# Substitutions in a nanobody designed against archaeal signal peptidase I

The target is signal peptidase I from Archaea: MEVLKGNFNEGNEKHRGWIIGHFIDEKSPFHSKDFEIKWGRYKKGDSKISIGKNLKSETLTIMIHGRLKIIFPEYKKTFILDKEGDYLFFPKNISHSWVAEEDCMIIGIRWPSIPNDQKIV

The starting nanobody, numbered sequentially along its chain, is: QVQLQESGGGLVQAGGSLKLSCTASGLTLRRYGLGWFRQIARKKREFVASIVVHDLIKNYLDSVKGRFIISRDDAKNTLYLQMNSLKPEDTAVYYCAAISPDGELVRQENFDYWGQGTQVTVSS

The predicted pose of the binder on its target:
């Protein structure tokens, strides 16, 4: 396997910021069924349009910079990530949504990486 | 056939108010993200306000924040924009738009359905 160098700010629109996972070509070193990773660069006002749910995967969101609000309607809870290193973990089957309250950069990780695991509530 | 139709535009003096409505046919708005955009003469269409995740997340263009109020009535399949303290700079054609519930970027290029527009003219 050759060493690869690149920049995820370039060419990641194909999978809406998801850079590793089951949806990547099987011959790529970035293909994986064990986890998926999102390079989430958002502008103020970007948001999840609806309430979503991951049926089997767990989620970790890591804040690099900016301000992200994550909402859990079923639990009437809201969390703000706004400091470098802030994180939010949530388990499978939890209804959630989010909005970028400022321009921000996050890394999102879900495991395992499963086709058709996301449901709109 | 999906159609969005704006109403409530017109001529108003500076400092006045208007309430825009947007109704849909062929589409149930309930699960969609909804927004208002405007086009000032000969300029690019610009974002004005959005309401997504039902009514839990609302965003506004900075210059209208505190003066404009976006709301929705899902039972009437209708989106609203209450415009208060209107200024001549608010003169524009106003468009309503809807974005698919499986989307995530509230940006002009991601809205799937657009209305025909309604003119708002604010005289000095």
């Amino acid at each position: 396997m050759e060493v690869l160098k690149g920049n995820f700010n370039e060419g990641n629109e194909k999978h809406r910021g998801w850079i590793i996972g089951h949806f990547i070509d099987e011959k790529s070193p970035f293909h994986s069924k064990d986890f998926e990773i999102k390079w989430g660069r958002y502008k103020k006002g970007d948001s999840k349009i609806s309430i979503g749910k991951n049926l089997k995967s767990e989620t970790l969101t890591i804040m690099i910079h900016g301000r992200l609000k994550i909402i859990f309607p079923e639990y009437k809870k809201t969390f703000i990530l706004d400091k470098e290193g802030d994180y939010l973990f949530f388990p499978k089957n939890i209804s959630h949504s989010w909005v970028a309250e400022e321009d921000c950069m996050i890394i999102g990780i879900r495991w395992p990486s499963i086709p058709n695991d996301q449901k709109i509530v | 056939q999906v159609q969005l139709q704006e109403s409530g535009g017109g001529l108003v003096q500076a400092g006045g108010s208007l309430k825009l409505s947007c109704t849909a046919s062929g589409l149930t708005l309930r699960r969609y993200g909804l927004g208002w955009f405007r086009q000032i003469a000969r300029k690019k269409r610009e974002f004005v306000a959005s309401i997504v995740v039902h009514d839990l997340i609302k965003n506004y263009l900075d210059s209208v924040k505190g003066r404009f109020i976006i709301s929705r009535d899902d039972a009437k399949n209708t989106l609203y924009l209450q415009m208060n303290s209107l200024k001549p700079e608010d003169t524009a054609v106003y468009y309503c738009a809807a974005i698919s519930p499986d989307g995530e970027l509230v940006r002009q290029e991601n809205f799937d359905y657009w209305g025909q527009g309604t003119q708002v003219t604010v005289s000095s």

All structures and binding effects described here come from computational prediction, not from measurement.

Round 1. Under Val52Trp, Ser100Met and Pro101Val, predicted binding is greatly impaired relative to the starting design, which remains the template. Binder Val52 rests against target Ile49, binder Ser100 grazes the same residue, and the backbone of binder Pro101 hydrogen-bonds to target Ser50. The variant has no reliable pose. A bulky indole may crowd target Ile49, although the three substitutions cannot be judged separately.

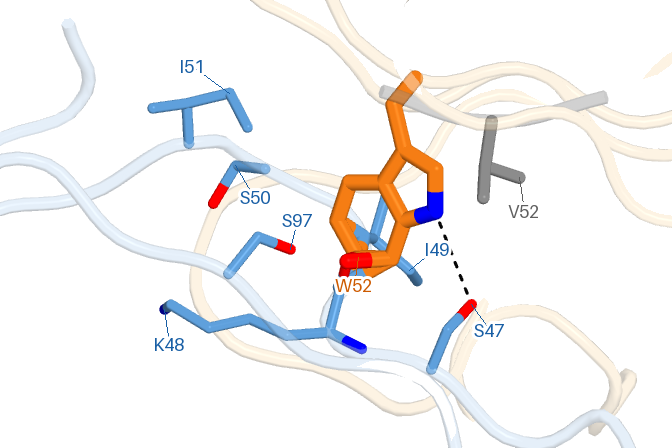
Val52Trp beside target Ile49, Ser50 and Ile51, with the old side chain gray, the new one orange and target residues blue. Only one of the repeated predictions is pictured each time, with dashes for its possible hydrogen bonds; the text counts only contacts that most of the models share.

Round 2. Lys58Thr with Glu104Asp has an unfavorable predicted effect on binding, and the template stands. Binder Lys58 has no lasting target contact, whereas Glu104 forms a salt bridge with target Lys38, pairs backbones with target Ser47 and lies against target Trp98. The shorter aspartate might not sustain this arrangement, but the variant cannot be placed well enough to tell.

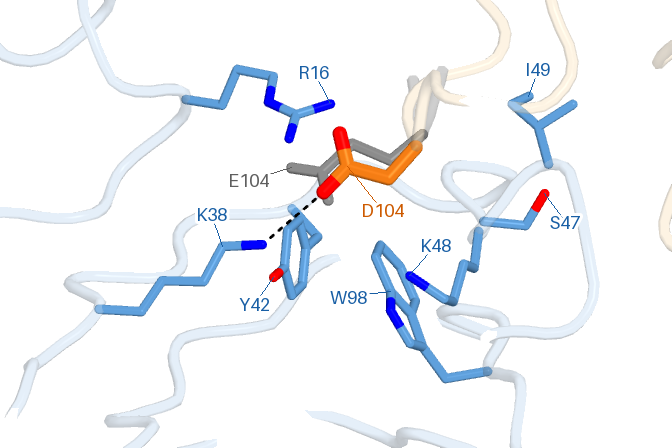
Glu104Asp with target Arg16, Lys38, Ser47 and Trp98.

Round 3. With Val52Gly, Val53Ile and Leu105Ile, the binder is expected to bind more tightly, and this variant becomes the template. Gly52 only brushes target Ile49, while Ile53 keeps its backbone hydrogen bond to that residue and now packs against it too. Ile105 adds target Trp98 to the existing contacts with target Tyr42 and Asp46. Target Ile51 passes from binder residue 53 to binder His54 and Ile57. Binder Ile57 leaves target Ile71 and Val99, and binder Ile99 loosens its hold on target Ile49. The gain plausibly reflects a better overall fit of aliphatic groups, with no single substitution shown to be responsible.

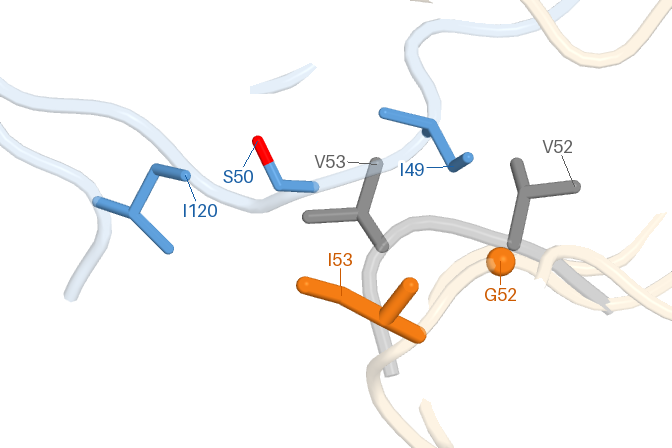
Val53Ile and Val52Gly near target Ile49, Ser50 and Ile120, with the old binder laid onto the new pose.

Round 4. For Ile53Phe, Leu56Phe and Asp102Tyr, the computed change in binding is a large decrease, so the template is kept. Binder Ile53 fits against target Ile49 and Ser50, binder Leu56 meets target Pro73, and binder Asp102 makes a backbone hydrogen bond to target Arg16. No dependable complex emerges after substitution, perhaps because rigid aromatic rings need more room than this surface offers.

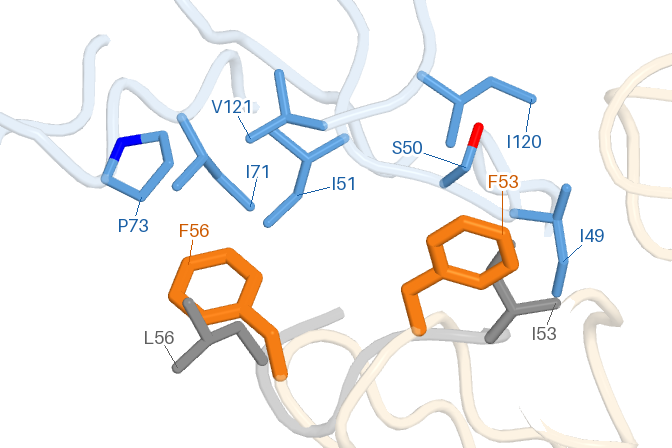
Ile53Phe and Leu56Phe with target Ile49, Ser50, Ile51 and Pro73.

Round 5. The variant carrying Gly52Val, His54Asn and Glu109Gly is predicted to be a far weaker binder than the template and is set aside. Binder His54 lies against target Ser50 and Ile51 and hydrogen-bonds to the latter's backbone, while binder Glu109 pairs with target Lys43. The new pose is uncertain, but glycine cannot form that salt bridge, and the restored valine may compete with binder Ile53 for space beside target Ile49.

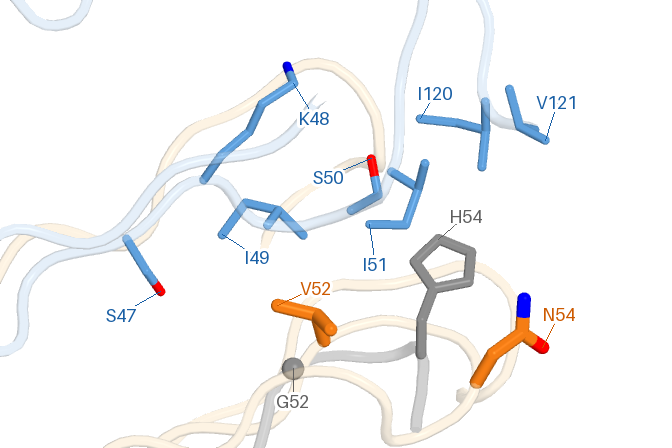
His54Asn and Gly52Val with target Ile49, Ser50 and Ile51.

Round 6. Under Ser50Gly, Arg107Ser and Gln108Thr, modelled binding is severely impaired, leaving the template unchanged. Binder Ser50 and Gln108 only skim the target around its Gly45, but binder Arg107 forms a salt bridge with target Asp46. Serine has neither the charge nor the reach to replace it. That loss is a reasonable suspect, although there is no trustworthy pose to confirm it.

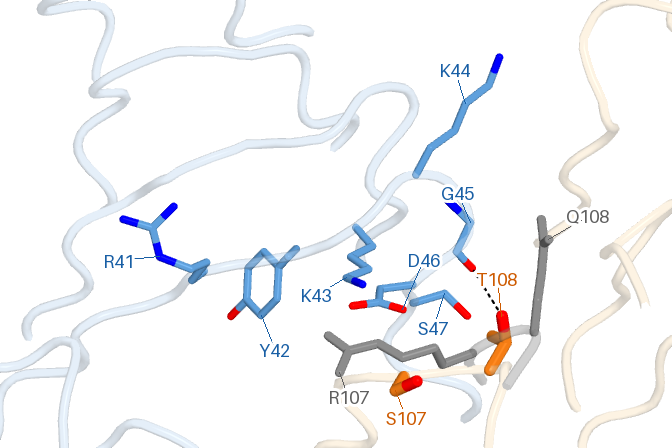
Arg107Ser and Gln108Thr with target Lys43, Lys44, Gly45 and Asp46.

Round 7. Gly33Ala with Val106Tyr has a strongly unfavorable predicted effect, and neither is retained. Binder Gly33 lies at the edge of target Ile49, while binder Val106 packs against that residue and pairs backbones with target Ser47. Both substitutions add volume around the same target side chain, so crowding may explain why the variant finds no convincing pose.

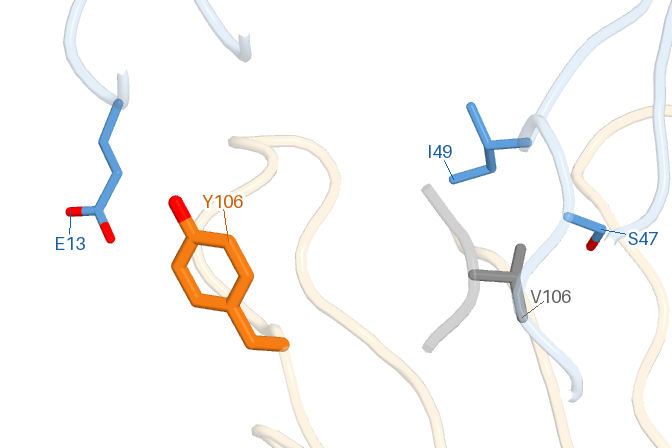
Val106Tyr near target Glu13, Ser47 and Ile49, with the variant laid onto the earlier design's pose.

Round 8. With Gly52Ser, Ile53Phe and Ile57Met, the binder is expected to bind less tightly, and the template holds. Ser52 remains marginal, but Phe53 loses both the packing and the backbone hydrogen bond to target Ile49. Binder His54 and Leu56 also lose their packing. The longer Met57 reaches target Ile71, and binder Ile99 returns to target Ile49. These gains apparently fail to repay the loosening of the binder's CDR2 loop.

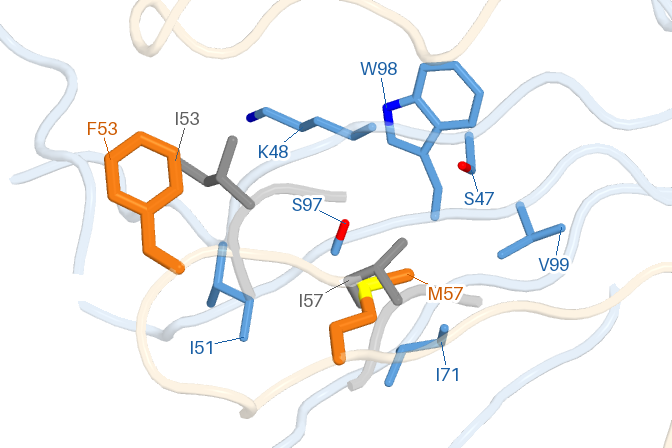
Ile57Met and Ile53Phe with target Ile51, Ile71 and Ser97.

Round 9. For Gly33Ser, Gly52Ser and Ile105Val, the prediction is a steep decrease in binding, and the set is dropped. The serines put hydroxyl groups at positions bordering the nonpolar target Ile49. Valine shortens a side chain that spans target Tyr42, Asp46 and Trp98. Either effect could be costly, but the variant's pose is too uncertain to distinguish them.

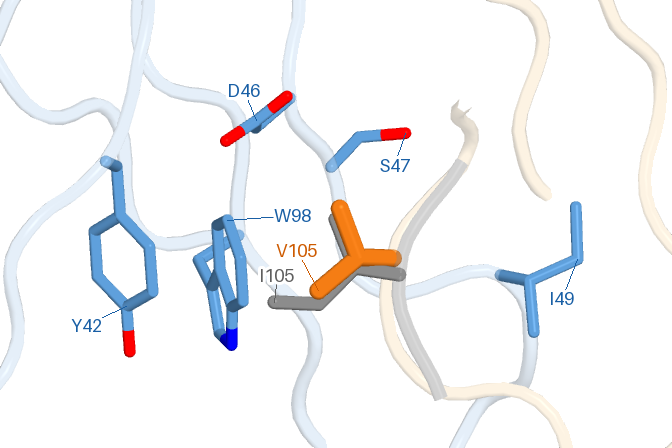
Ile105Val with target Tyr42, Asp46 and Trp98.

Round 10. The variant carrying Glu104Gly, Ile105Thr and Glu109Gly is modelled as a much weaker binder and does not replace the template. There, binder Glu104 pairs with target Arg16 and binder Glu109 with target Lys43. The glycines remove both carboxylates and probably make the CDR3 loop more flexible, while threonine brings polarity to a position facing the target's aromatic rings. No reliable pose results.

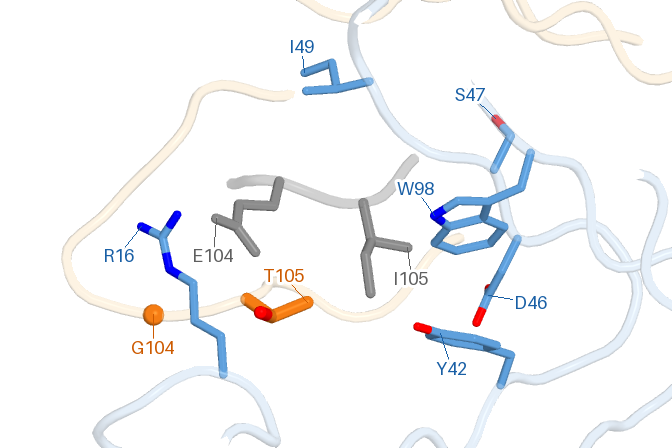
Ile105Thr and Glu104Gly near target Arg16, Tyr42 and Trp98, with the variant laid onto the earlier design's pose.

Round 11. Under Arg31Asp, Pro101Lys and Asp112Gln, predicted binding is improved, and all three enter the template. Pro101 has no steady target contact in the preceding template, whereas Lys101 lies against target Ile49, presumably through its methylene groups. Binder Ile57 gains target Ser50, and binder Arg107 settles against target Lys43 despite their like charges. Binder positions 31 and 112 make no lasting contact before or after. The lysine offers the most visible explanation, but indirect effects of the other substitutions cannot be excluded.

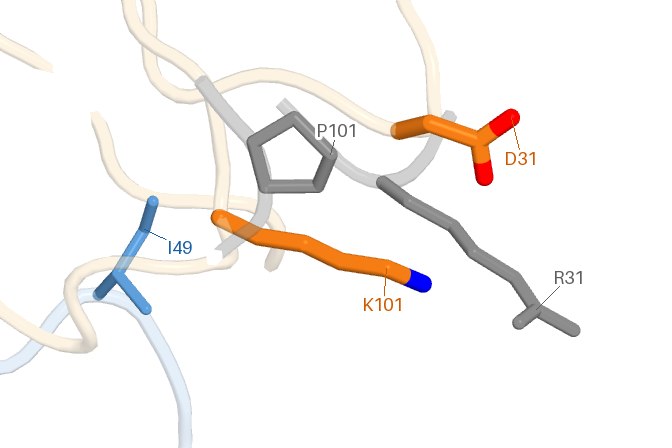
Pro101Lys and Arg31Asp with target Ile49.

Round 12. Together, Asn59His, Asp102Tyr and Gln108Glu have a highly unfavorable computed effect and are not adopted. His59 still touches target Val99 but lacks the asparagine's hydrogen bond to the backbone of target Gly45. Tyr102 trades a backbone hydrogen bond to target Arg16 for contact with target Ile120, and Glu108 makes no steady contact. Binder Leu56 and Lys101 lose their packing against target Pro73 and Ile49, respectively. The new aromatic contact seems a poor replacement for directional bonds that help position the loops.

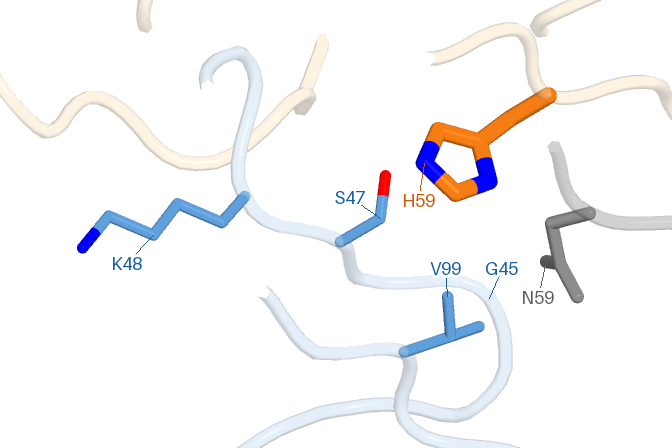
Asn59His with target Gly45, Ser47, Lys48 and Val99.

Round 13. With His54Ser and Glu104Asp, the binder is expected to bind more tightly, and the pair is carried into the template. Ser54 stays against target Ile51 while giving up the histidine's contacts with target Ser50 and Val121. In the round 11 template, binder Glu104 holds only a backbone hydrogen bond with target Ile49. Asp104 keeps it and adds a salt bridge with target Arg16, suggesting that the shorter acid places its charge well here. The same substitution accompanies a loss in round 2, so its value may depend on the template or on the companion substitution.

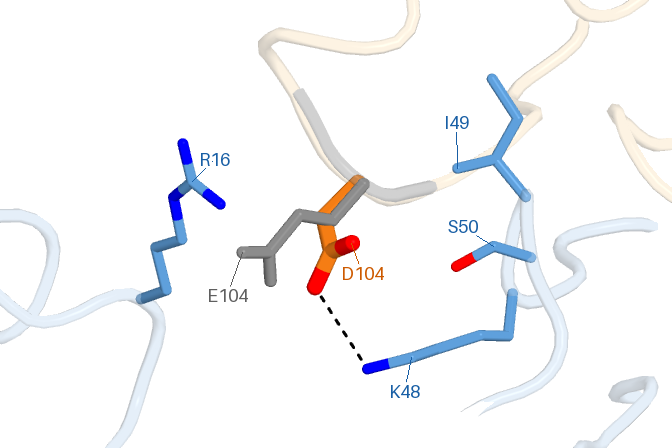
Glu104Asp with target Arg16, Lys48, Ile49 and Ser50.

Round 14. For Gly52Leu, Ile53Lys and Ile99Val, computed binding shows a large decrease, and the template is unchanged. All three binder positions border target Ile49, with Ile53 supplying close packing and a backbone hydrogen bond. The variant cannot be placed with confidence. Added bulk at 52 and a charge at 53 may both disturb this nonpolar contact.

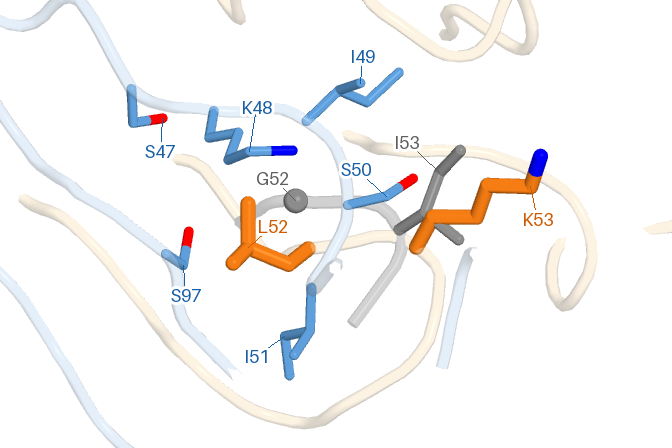
Gly52Leu and Ile53Lys with target Lys48, Ile49 and Ser50.

Round 15. The variant carrying Ile99Leu and Ile105Val is predicted to be a far weaker binder and is discarded. Leu99 grazes target Ile49 much as isoleucine does. Val105 keeps target Asp46 and Trp98 but no longer reaches target Tyr42, and binder Lys101 and Arg107 lose their packing against target Ile49 and Lys43, respectively. Together with round 9, this suggests that a single carbon at position 105 matters, though neither round isolates it.

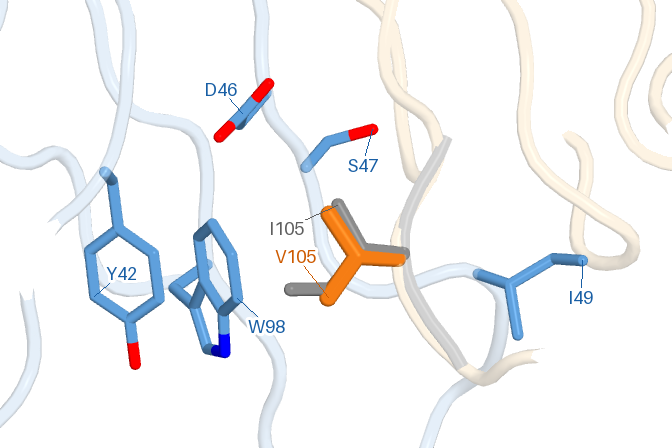
Ile105Val beside target Tyr42, Asp46, Ile49 and Trp98.

Round 16. Under Ile99Val, Ile105Arg and Glu109Asp, predicted binding is greatly impaired, so the template stays. Arg105 preserves the isoleucine's contacts and adds a salt bridge with target Asp46 and a hydrogen bond to the backbone of target Arg41, but it also approaches the positive target Lys38. Asp109 loses the salt bridge with target Lys43, and Val99 remains peripheral. Binder Asp104 loses its salt bridge with target Arg16, and binder Leu56 and Lys101 each lose packing. Repulsion and these losses appear to outweigh the new polar bonds.

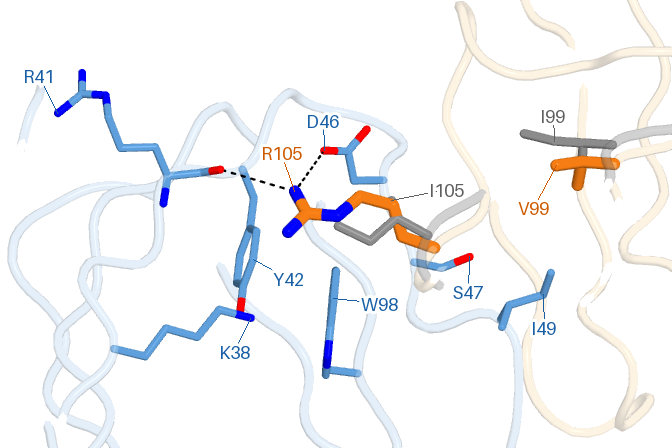
Ile105Arg and Ile99Val with target Lys38, Arg41, Asp46 and Ile49.

Round 17. Ile57Leu with Asp102Pro has a strongly unfavorable modelled effect, and neither is kept. Leu57 retains target Ser50 and Ile51 but loses target Ser97. Pro102 preserves the backbone hydrogen bond to target Arg16, while binder Lys101 leaves target Ile49. Proline may restrict the loop, but these modest contact changes do not explain so large a loss.

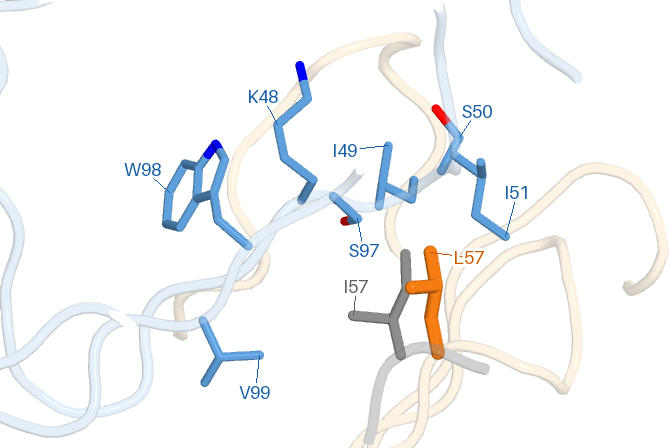
Ile57Leu with target Ser50, Ile51 and Ser97.

Round 18. With Gly52Trp, Asn59Gln and Ile105Asn, the binder is expected to bind far less tightly, and the template is retained. No credible pose is found, so the causes are conjectural. Tryptophan may crowd target Ile49, the longer glutamine may miss the hydrogen bond to target Gly45, and a polar asparagine probably fits poorly against target Tyr42 and Trp98.

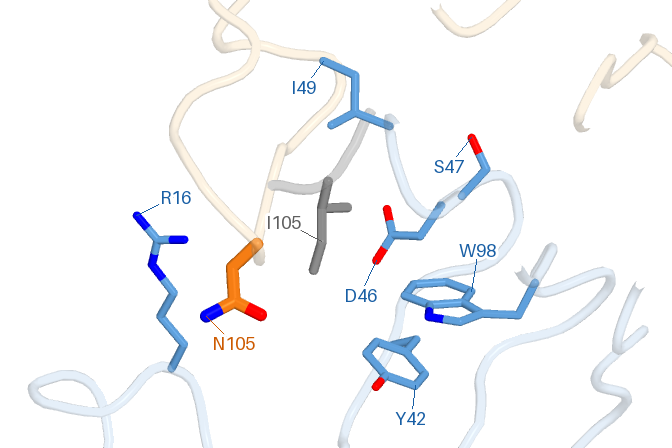
Ile105Asn near target Tyr42, Asp46 and Trp98, with the variant laid onto the earlier design's pose.

The best design overall is the template from round 13, which carries Arg31Asp, Val52Gly, Val53Ile, His54Ser, Pro101Lys, Glu104Asp, Leu105Ile and Asp112Gln. Its interface is modelled with confidence, and its predicted binding is far better than that of the starting design.

Its sequence is: QVQLQESGGGLVQAGGSLKLSCTASGLTLRDYGLGWFRQIARKKREFVASIGISDLIKNYLDSVKGRFIISRDDAKNTLYLQMNSLKPEDTAVYYCAAISKDGDIVRQENFQYWGQGTQVTVSS

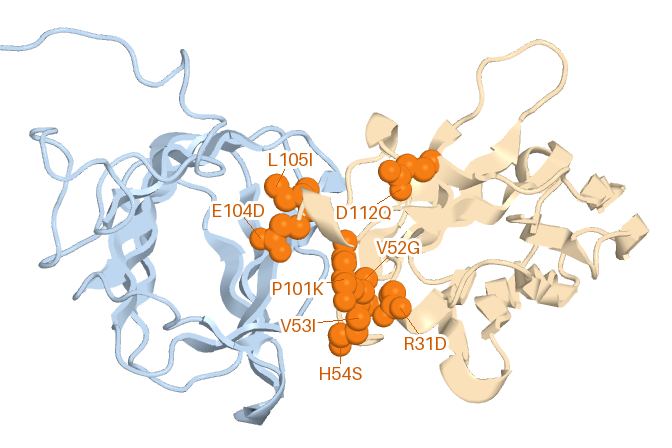
The whole final complex, with the target pale blue, the binder pale orange and side chains that differ from the start as orange spheres.

The predictions favor a binder that surrounds target Ile49 with CDR2 and CDR3. Binder residues 53 and 104 pair with the backbone of that residue, binder Val106 pairs with the backbone of target Ser47, and binder Ile53, Lys101 and Val106 supply aliphatic packing. On one side, isoleucine is favored at binder position 105, against target Tyr42, Asp46 and Trp98. On the other, binder Ser54, Leu56 and Ile57 cover target Ile51.

Around this core, the favored design matches charges: binder Asp62 with target Lys44, binder Asp104 with target Arg16, binder Arg107 with target Asp46, and binder Glu109 with target Lys43. Binder Asn59 and the backbone of binder Asp102 add hydrogen bonds to target Gly45 and Arg16, respectively.

The predictions disfavor enlarging binder Gly33 or Gly52, placing aromatic rings at binder positions 53, 56, 102 or 106, making residue 105 smaller, polar or charged, and shortening the charged side chains at 107 and 109. Because every substitution is tested alongside others, these preferences are inferences from combinations.